Mutating a nanobody against heat shock protein HspQ

Target, HspQ from Alphaproteobacteria: MKTAKFSIGQVVRHRLFPFRGVIFDVDPQFANTDEWYEAIPAAVRPRKDQPFYHLLAENEDTEYIAYVSEQNLLEDESGTPMRHPQLGDLFDRTADGNYAPKSQARH

Starting nanobody, numbered sequentially: QLQLVESGGGLVQAGGSMRLSCAASGSIIGYVMGWHRQAPGKQRELVAAILNGYTSYDDSVKGRFTISRDNTKNTVYLQMNSLKVEDTAVYYCARGPPFSYPYDPYWGQGTQVTVSS

Predicted structure:
Amino acid sequence: MKTAKFSIGQVVRHRLFPFRGVIFDVDPQFANTDEWYEAIPAAVRPRKDQPFYHLLAENEDTEYIAYVSEQNLLEDESGTPMRHPQLGDLFDRTADGNYAPKSQARH
Amino acid sequence: QLQLVESGGGLVQAGGSMRLSCAASGSIIGYVMGWHRQAPGKQRELVAAILNGYTSYDDSVKGRFTISRDNTKNTVYLQMNSLKVEDTAVYYCARGPPFSYPYDPYWGQGTQVTVSS
Repeated sequence: MKTAKFSIGQVVRHRLFPFRGVIFDVDPQFANTDEWYEAIPAAVRPRKDQPFYHLLAENEDTEYIAYVSEQNLLEDESGTPMRHPQLGDLFDRTADGNYAPKSQARH
Repeated sequence: QLQLVESGGGLVQAGGSMRLSCAASGSIIGYVMGWHRQAPGKQRELVAAILNGYTSYDDSVKGRFTISRDNTKNTVYLQMNSLKVEDTAVYYCARGPPFSYPYDPYWGQGTQVTVSS
């Protein structure tokens, strides 16, 4: 199993595009459909053989669920609160500006 | 709330050209903008997408269709050349946030393109 660079509850941002998110699940390698993968413009398609992260994501206008490769994520050290409406269902905010899973989701 | 308004469709002879426009009521910067089409009795299919200057095309339209955008007008274009009868469809503009899972964009109402022989 590959070691994931980022952890559940961590706030991350995309290297190329202006959105950020809170990690709520991790696949050790690409686990979505070929149809989804091929809809990504070819010049920005990531390699499949790395961790992929499920994000409670937001950009300026929209809160959504994103699926992003490890190579495209950076730590978001801004400390700015996330606005995603599902955050409160899954996480408590920590003092460092990241998020900790609520006790029901230990695995 | 976001509105996407397609225009430019109509009747064209095979071999001809047509340019579709999609005006968005909000920003297109940082979003995946796409053109999809649905022919009678067929499923809606992706034709072309653009994300921050990066483009992607269905194999059936490569070399004939070009997607582009004007960020100052919040408008996306589909230039269609060498049109074939099989390109006949309702063409829909779509805007979605990048790398969304599942893919669930906002859809325009569509514009009819009819290619006659």

Every structure and binding outcome here is a computational prediction, not a measurement.

1. The first mutant is F99→Y in CDR3. F99 rests against the target's H14, F17, F19, W36 and I40, and its backbone hydrogen-bonds to that of target Y67. The mutant ranks about level with the starting design, which stays. Tyrosine keeps all these contacts, so the extra hydroxyl seems tolerated but adds little.

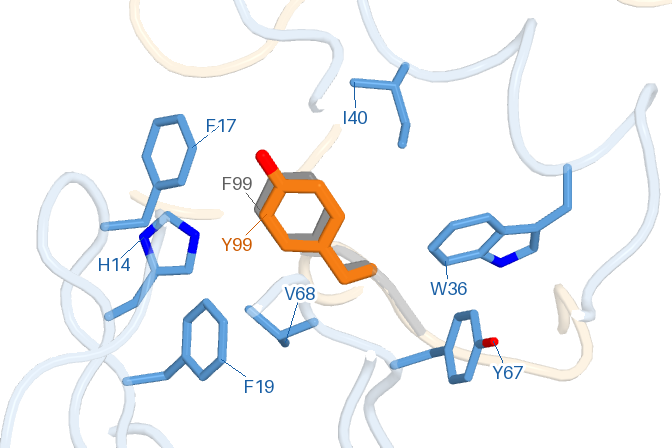
F99→Y, with the old side chain gray, the new one orange, and target residues including H14, F17 and F19 blue. Only one of the repeated predictions is pictured each time, with dashes for its possible hydrogen bonds; the text follows the consensus of the predictions, so the two can differ.

2. L51→F in CDR2 and F99→P change two residues that both touch target F17. This mutant comes out far behind in the prediction. It has no reliable docked position, possibly because proline cannot fill the aromatic ring's space, though the bulkier residue 51 may contribute.

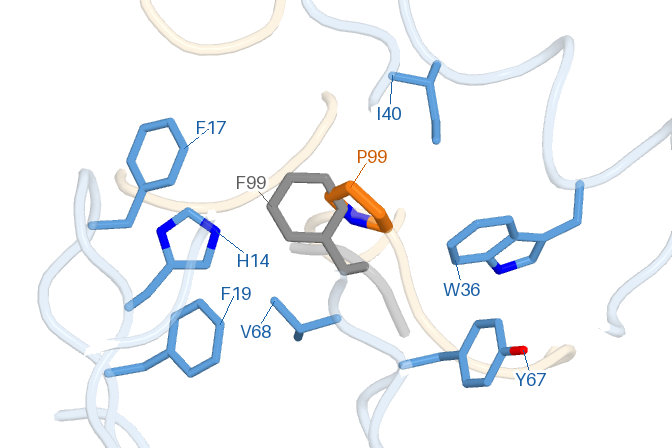
F99→P among target H14, F17, F19 and W36.

3. P98→H and F99→S alter neighbors in CDR3. Both touch target F19, and the P98 backbone hydrogen-bonds to target Y64. By the model, the pair is far less likely to bind. No convincing complex emerges; losing a rigid proline and a large hydrophobic ring could cost both loop shape and packing.

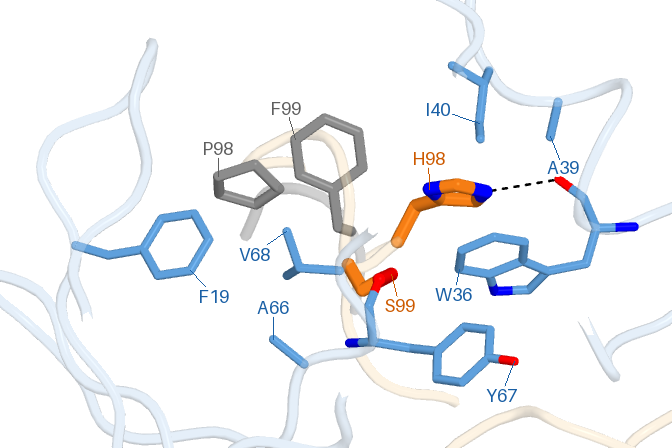
P98→H and F99→S near target F19, W36 and Y67.

4. Y101→W enlarges a CDR3 residue that touches target N32 and pairs backbones with target I65. Predicted binding is essentially unchanged, so the mutation is left out. Tryptophan keeps those contacts and also reaches target H54 and Y67, suggesting that more packing here is not enough by itself.

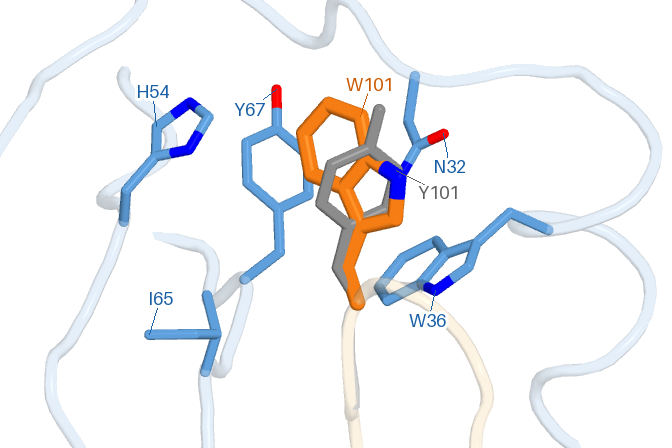
Y101→W beside target N32, H54, I65 and Y67.

5. G30→P, at a CDR1 position with no consistent target contact, accompanies F99→R, which replaces the ring lying against target F17 and F19. The mutant ranks far lower. Its placement is uncertain, but a charge among hydrophobic residues is a plausible liability, and proline may also distort CDR1.

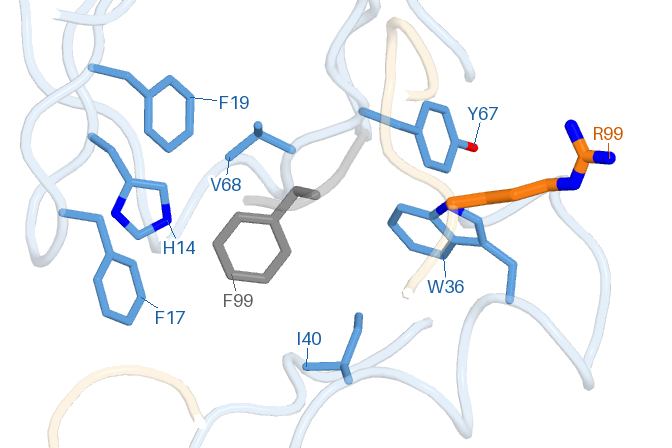
F99→R overlaid on the earlier design's pose, with target H14, F17 and F19.

6. Y31→T replaces a CDR1 residue hydrogen-bonded to target T62, while P98→I replaces the proline contacting target F19 and Y64. The result is a much poorer predicted binder. It cannot be placed reliably despite retaining F99, so that ring alone apparently cannot hold the interface together.

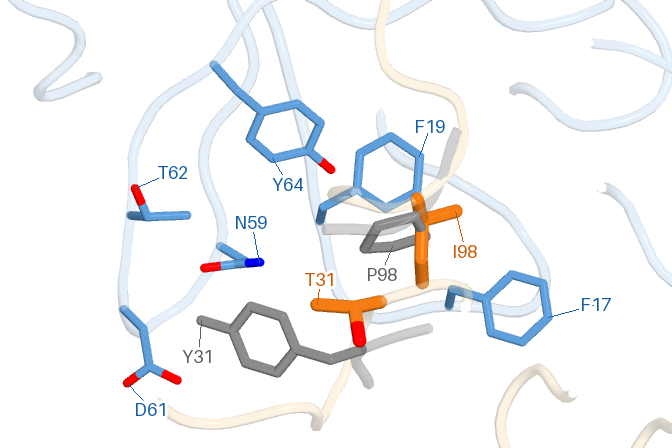
Y31→T and P98→I near target F19, T62 and Y64.

7. G96→W and Y101→E both fall in CDR3. G96 has no regular partner, while Y101 contacts target N32 and I65. The mutant comes out ahead in the prediction and becomes the best design so far. E101 keeps the backbone pairing, hydrogen-bonds to target N32 and H54, and lies against target I65 and Y67. W96 only grazes target A39. Elsewhere, binder S56 gains a hydrogen bond to the target A42 backbone and binder Y103 meets A39, while binder Y31 loses its bond to target T62. A carboxylate plausibly suits the amide and imidazole of N32 and H54, but either mutation could be responsible.

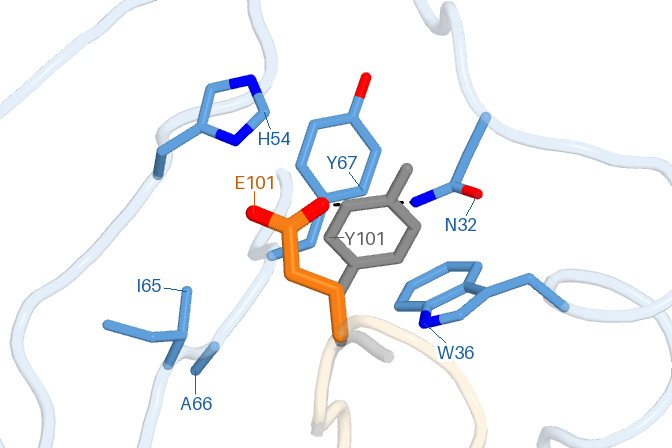
Y101→E with target N32, H54, I65 and Y67.

8. Y54→W changes a CDR2 residue touching target F17, A43 and V44, and F99→T replaces the ring beside target H14, F17 and F19. Together they are expected to reduce affinity sharply. No dependable arrangement is found; threonine may be too small and polar for its site, and the tryptophan's part is unknown.

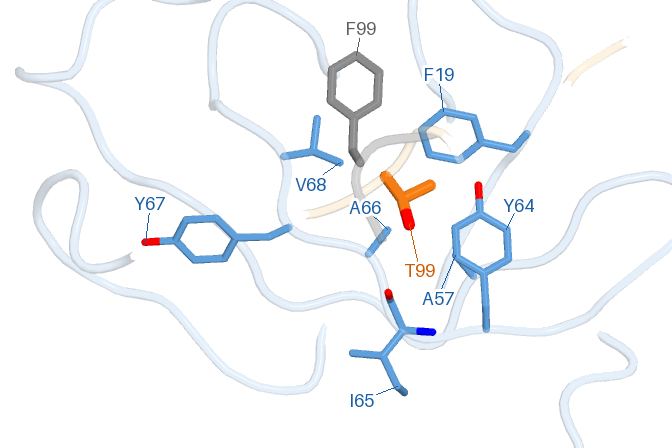
F99→T overlaid on the earlier design's pose, with target F19, Y64 and Y67.

9. Next come P98→G and Y103→R in CDR3, where P98 contacts target F19 and Y64, and Y103 touches target A39. This mutant ranks far below the best design so far. The model cannot settle on a complex. Glycine may loosen the loop, and arginine may be a poor partner for alanine's methyl group.

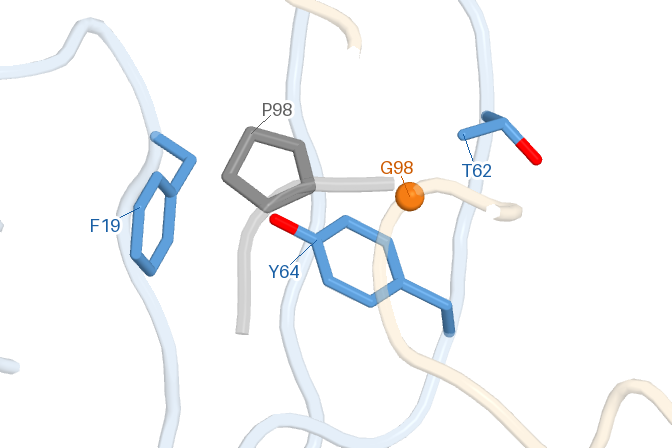
P98→G overlaid on the earlier design's pose, with target F19, T62 and Y64.

10. G30→N and P97→N put asparagines in CDR1 and CDR3. G30 just brushes target N59, and P97 leans on target Y64. The mutant is a better predicted binder, and both mutations carry forward. N30 now sits against target F17 and P18, while N97 keeps the Y64 contact. Binder W96 settles onto target A39 and hydrogen-bonds to its backbone, and binder L51 reaches target P41, though binder L46, Y54 and S56 lose contacts. The added CDR1 packing may explain the gain, but neither mutation is tested alone.

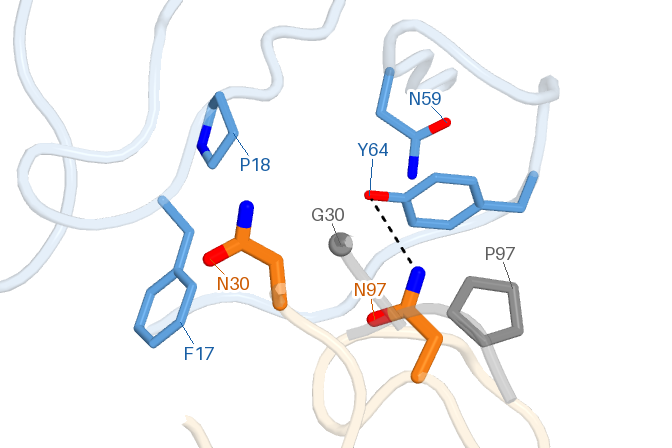
G30→N and P97→N with target F17, P18, N59 and Y64.

11. W96→G and E101→Y restore two starting residues, replacing the tryptophan on target A39 and the glutamate bonded to target N32 and H54. The model makes this mutant much less likely to bind. G96 has no lasting contact, and Y101 keeps its backbone pairing and some packing but lacks the bonds to N32 and H54. That supports W96 and E101 as a pair without separating them.

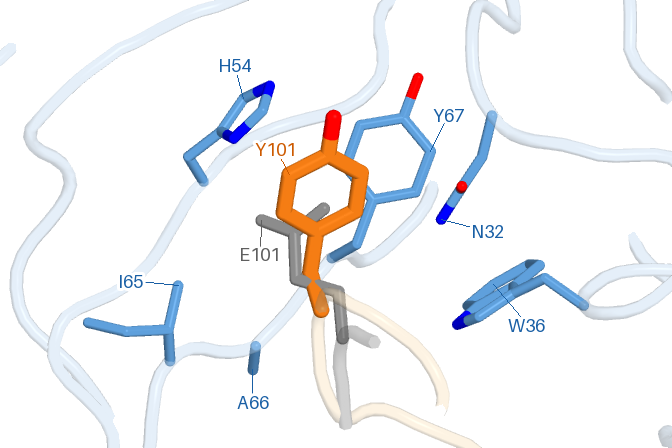
E101→Y beside target N32, H54 and I65.

12. Y103→F removes the hydroxyl from a ring that now touches target E35, W36 and A39. Expected affinity hardly moves, and Y103 stays. Phenylalanine still meets E35 and A39, though not W36, so the ring probably does most of the work against this helix.

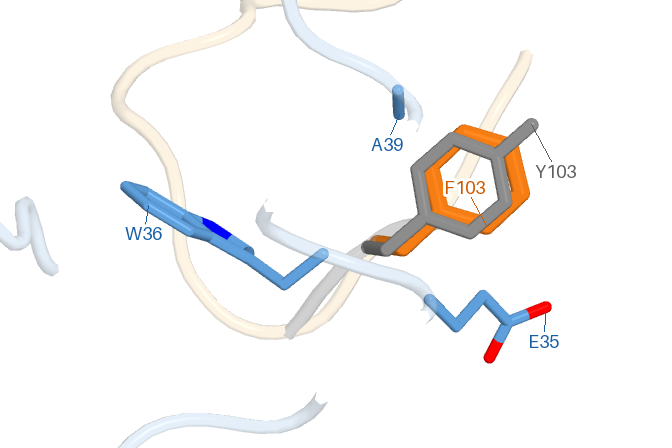
Y103→F against target E35, W36 and A39.

13. F99→G, alone, removes the side chain nestled against target H14, F17 and F19. It falls far behind in the prediction. The backbone bond to target Y67 survives, but the ring's packing is gone, and binder N30, L51 and W96 also lose contacts. New hydrogen bonds elsewhere apparently cannot compensate, making this the clearest evidence that the ring anchors the interface.

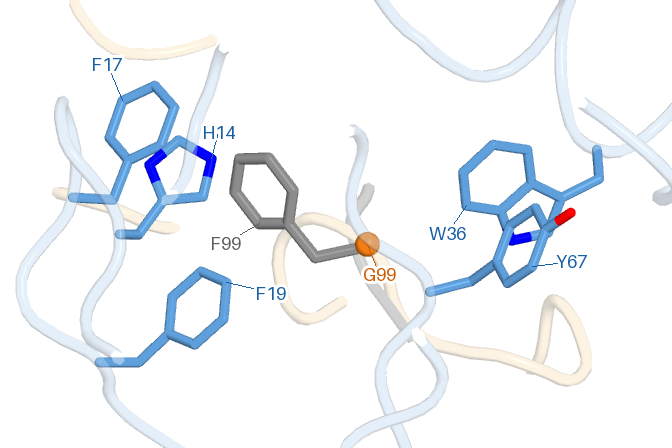
F99→G with target H14, F17, F19 and Y67.

14. F99→V and Y103→N replace two aromatics, one facing target H14, F17 and F19, the other target E35, W36 and A39. A large drop in affinity is expected. V99 touches target F19 and V68 but misses H14 and F17; N103 hydrogen-bonds to W36 but leaves E35 and A39. The smaller side chains probably cover too little surface.

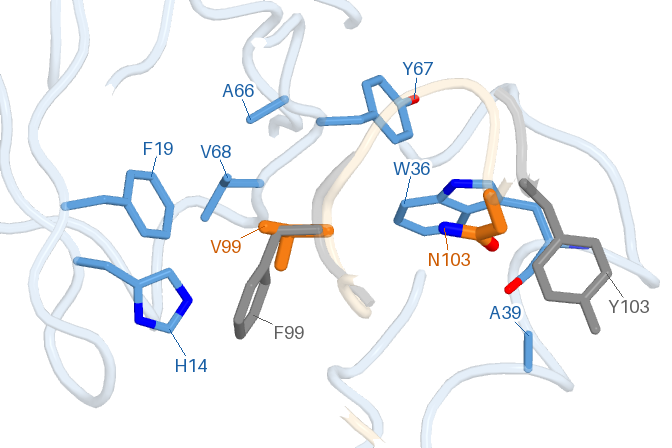
F99→V and Y103→N near target F19, W36 and V68.

15. F99→P is paired with E101→Y, changing the ring on target H14, F17 and F19 and the glutamate bonded to target N32 and H54. The mutant ranks lower. P99 retains side-chain contact only with F19, while Y101 hydrogen-bonds to H54 and lies along target I65, A66 and Y67. That packing might cushion the loss of the ring, though the contacts do not clearly explain why the drop is milder here.

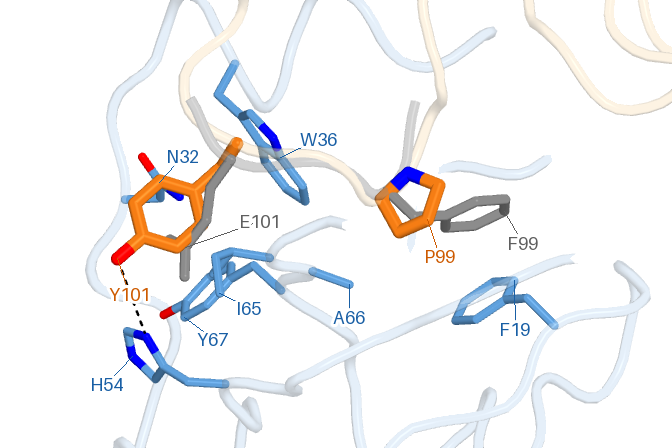
F99→P and E101→Y with target F19, H54 and Y67.

16. P102→K changes a CDR3 proline that only skims target W36. The mutation is expected to enhance affinity and joins the best design so far. Lysine makes equally little contact. Binder E101 now bonds to target N32 through its backbone instead and stops touching target Y67, while binder W96 loses its hydrogen bond to target A39. These contacts do not explain the gain; removing proline may let the loop relax.

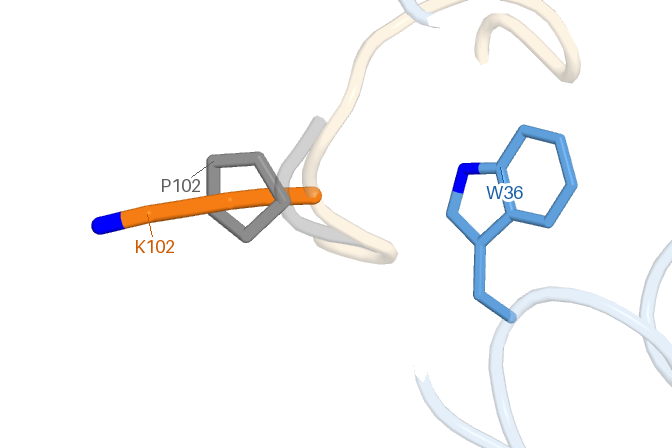
P102→K beside target W36.

17. P98→F replaces a proline now in glancing contact with target W36 and I40, and E101→Y replaces the glutamate hydrogen-bonded to target H54. This is a far poorer predicted binder. F98 rests on I40, and Y101 packs broadly but loses the H54 hydrogen bond. Added aromatic surface seemingly cannot make up for that bond, the proline's rigidity, or both.

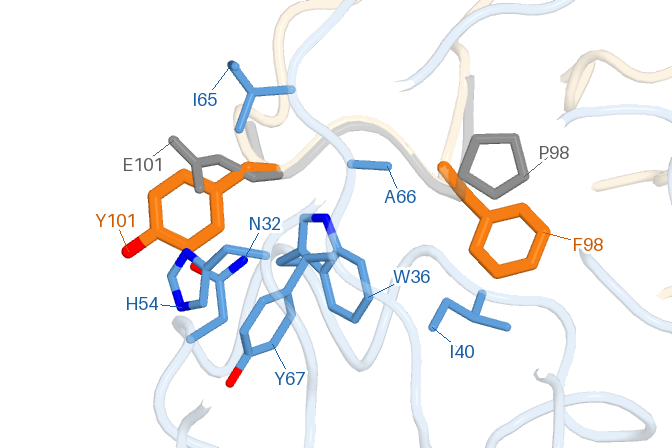
P98→F and E101→Y near target N32, I40, H54 and Y67.

The best design overall is mutant 16, carrying G30→N, G96→W, P97→N, Y101→E and P102→K. It ranks far higher than the start, and its interface is predicted with confidence.

Final sequence: QLQLVESGGGLVQAGGSMRLSCAASGSIINYVMGWHRQAPGKQRELVAAILNGYTSYDDSVKGRFTISRDNTKNTVYLQMNSLKVEDTAVYYCARWNPFSEKYDPYWGQGTQVTVSS

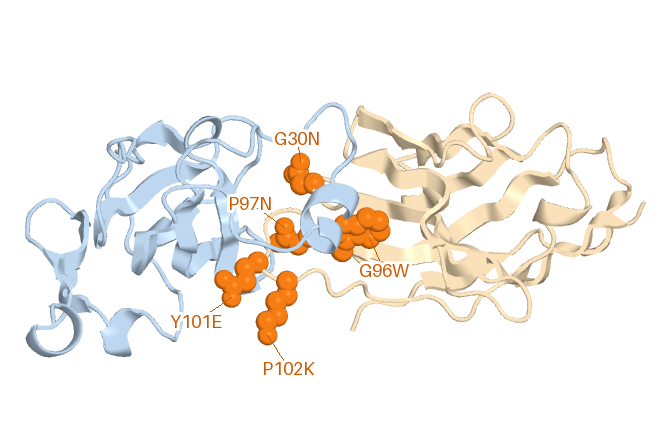
The final complex, with the target pale blue, the binder pale orange and the mutated side chains as orange spheres.

The predictions favor a binder built around CDR3, with positions 99 and 101 pairing backbones with target Y67 and I65. Position 99 wants an aromatic ring, phenylalanine or tyrosine, against target H14, F17 and F19. Glutamate at 101, hydrogen-bonded to target H54, is favored together with tryptophan at 96 on target A39. Tyrosine or phenylalanine at 103 covers the target helix around E35, and lysine is preferred to proline at 102. Asparagines at 30 and 97 help as a pair, touching target F17, P18 and Y64, while CDR2 supplies packing around target P41 and V44.

The predictions argue against small, polar or charged residues at 99, and adding bulk at 101 brings no gain. P98 is safest left alone: every mutant replacing it ranks far lower, although each also carries a second mutation.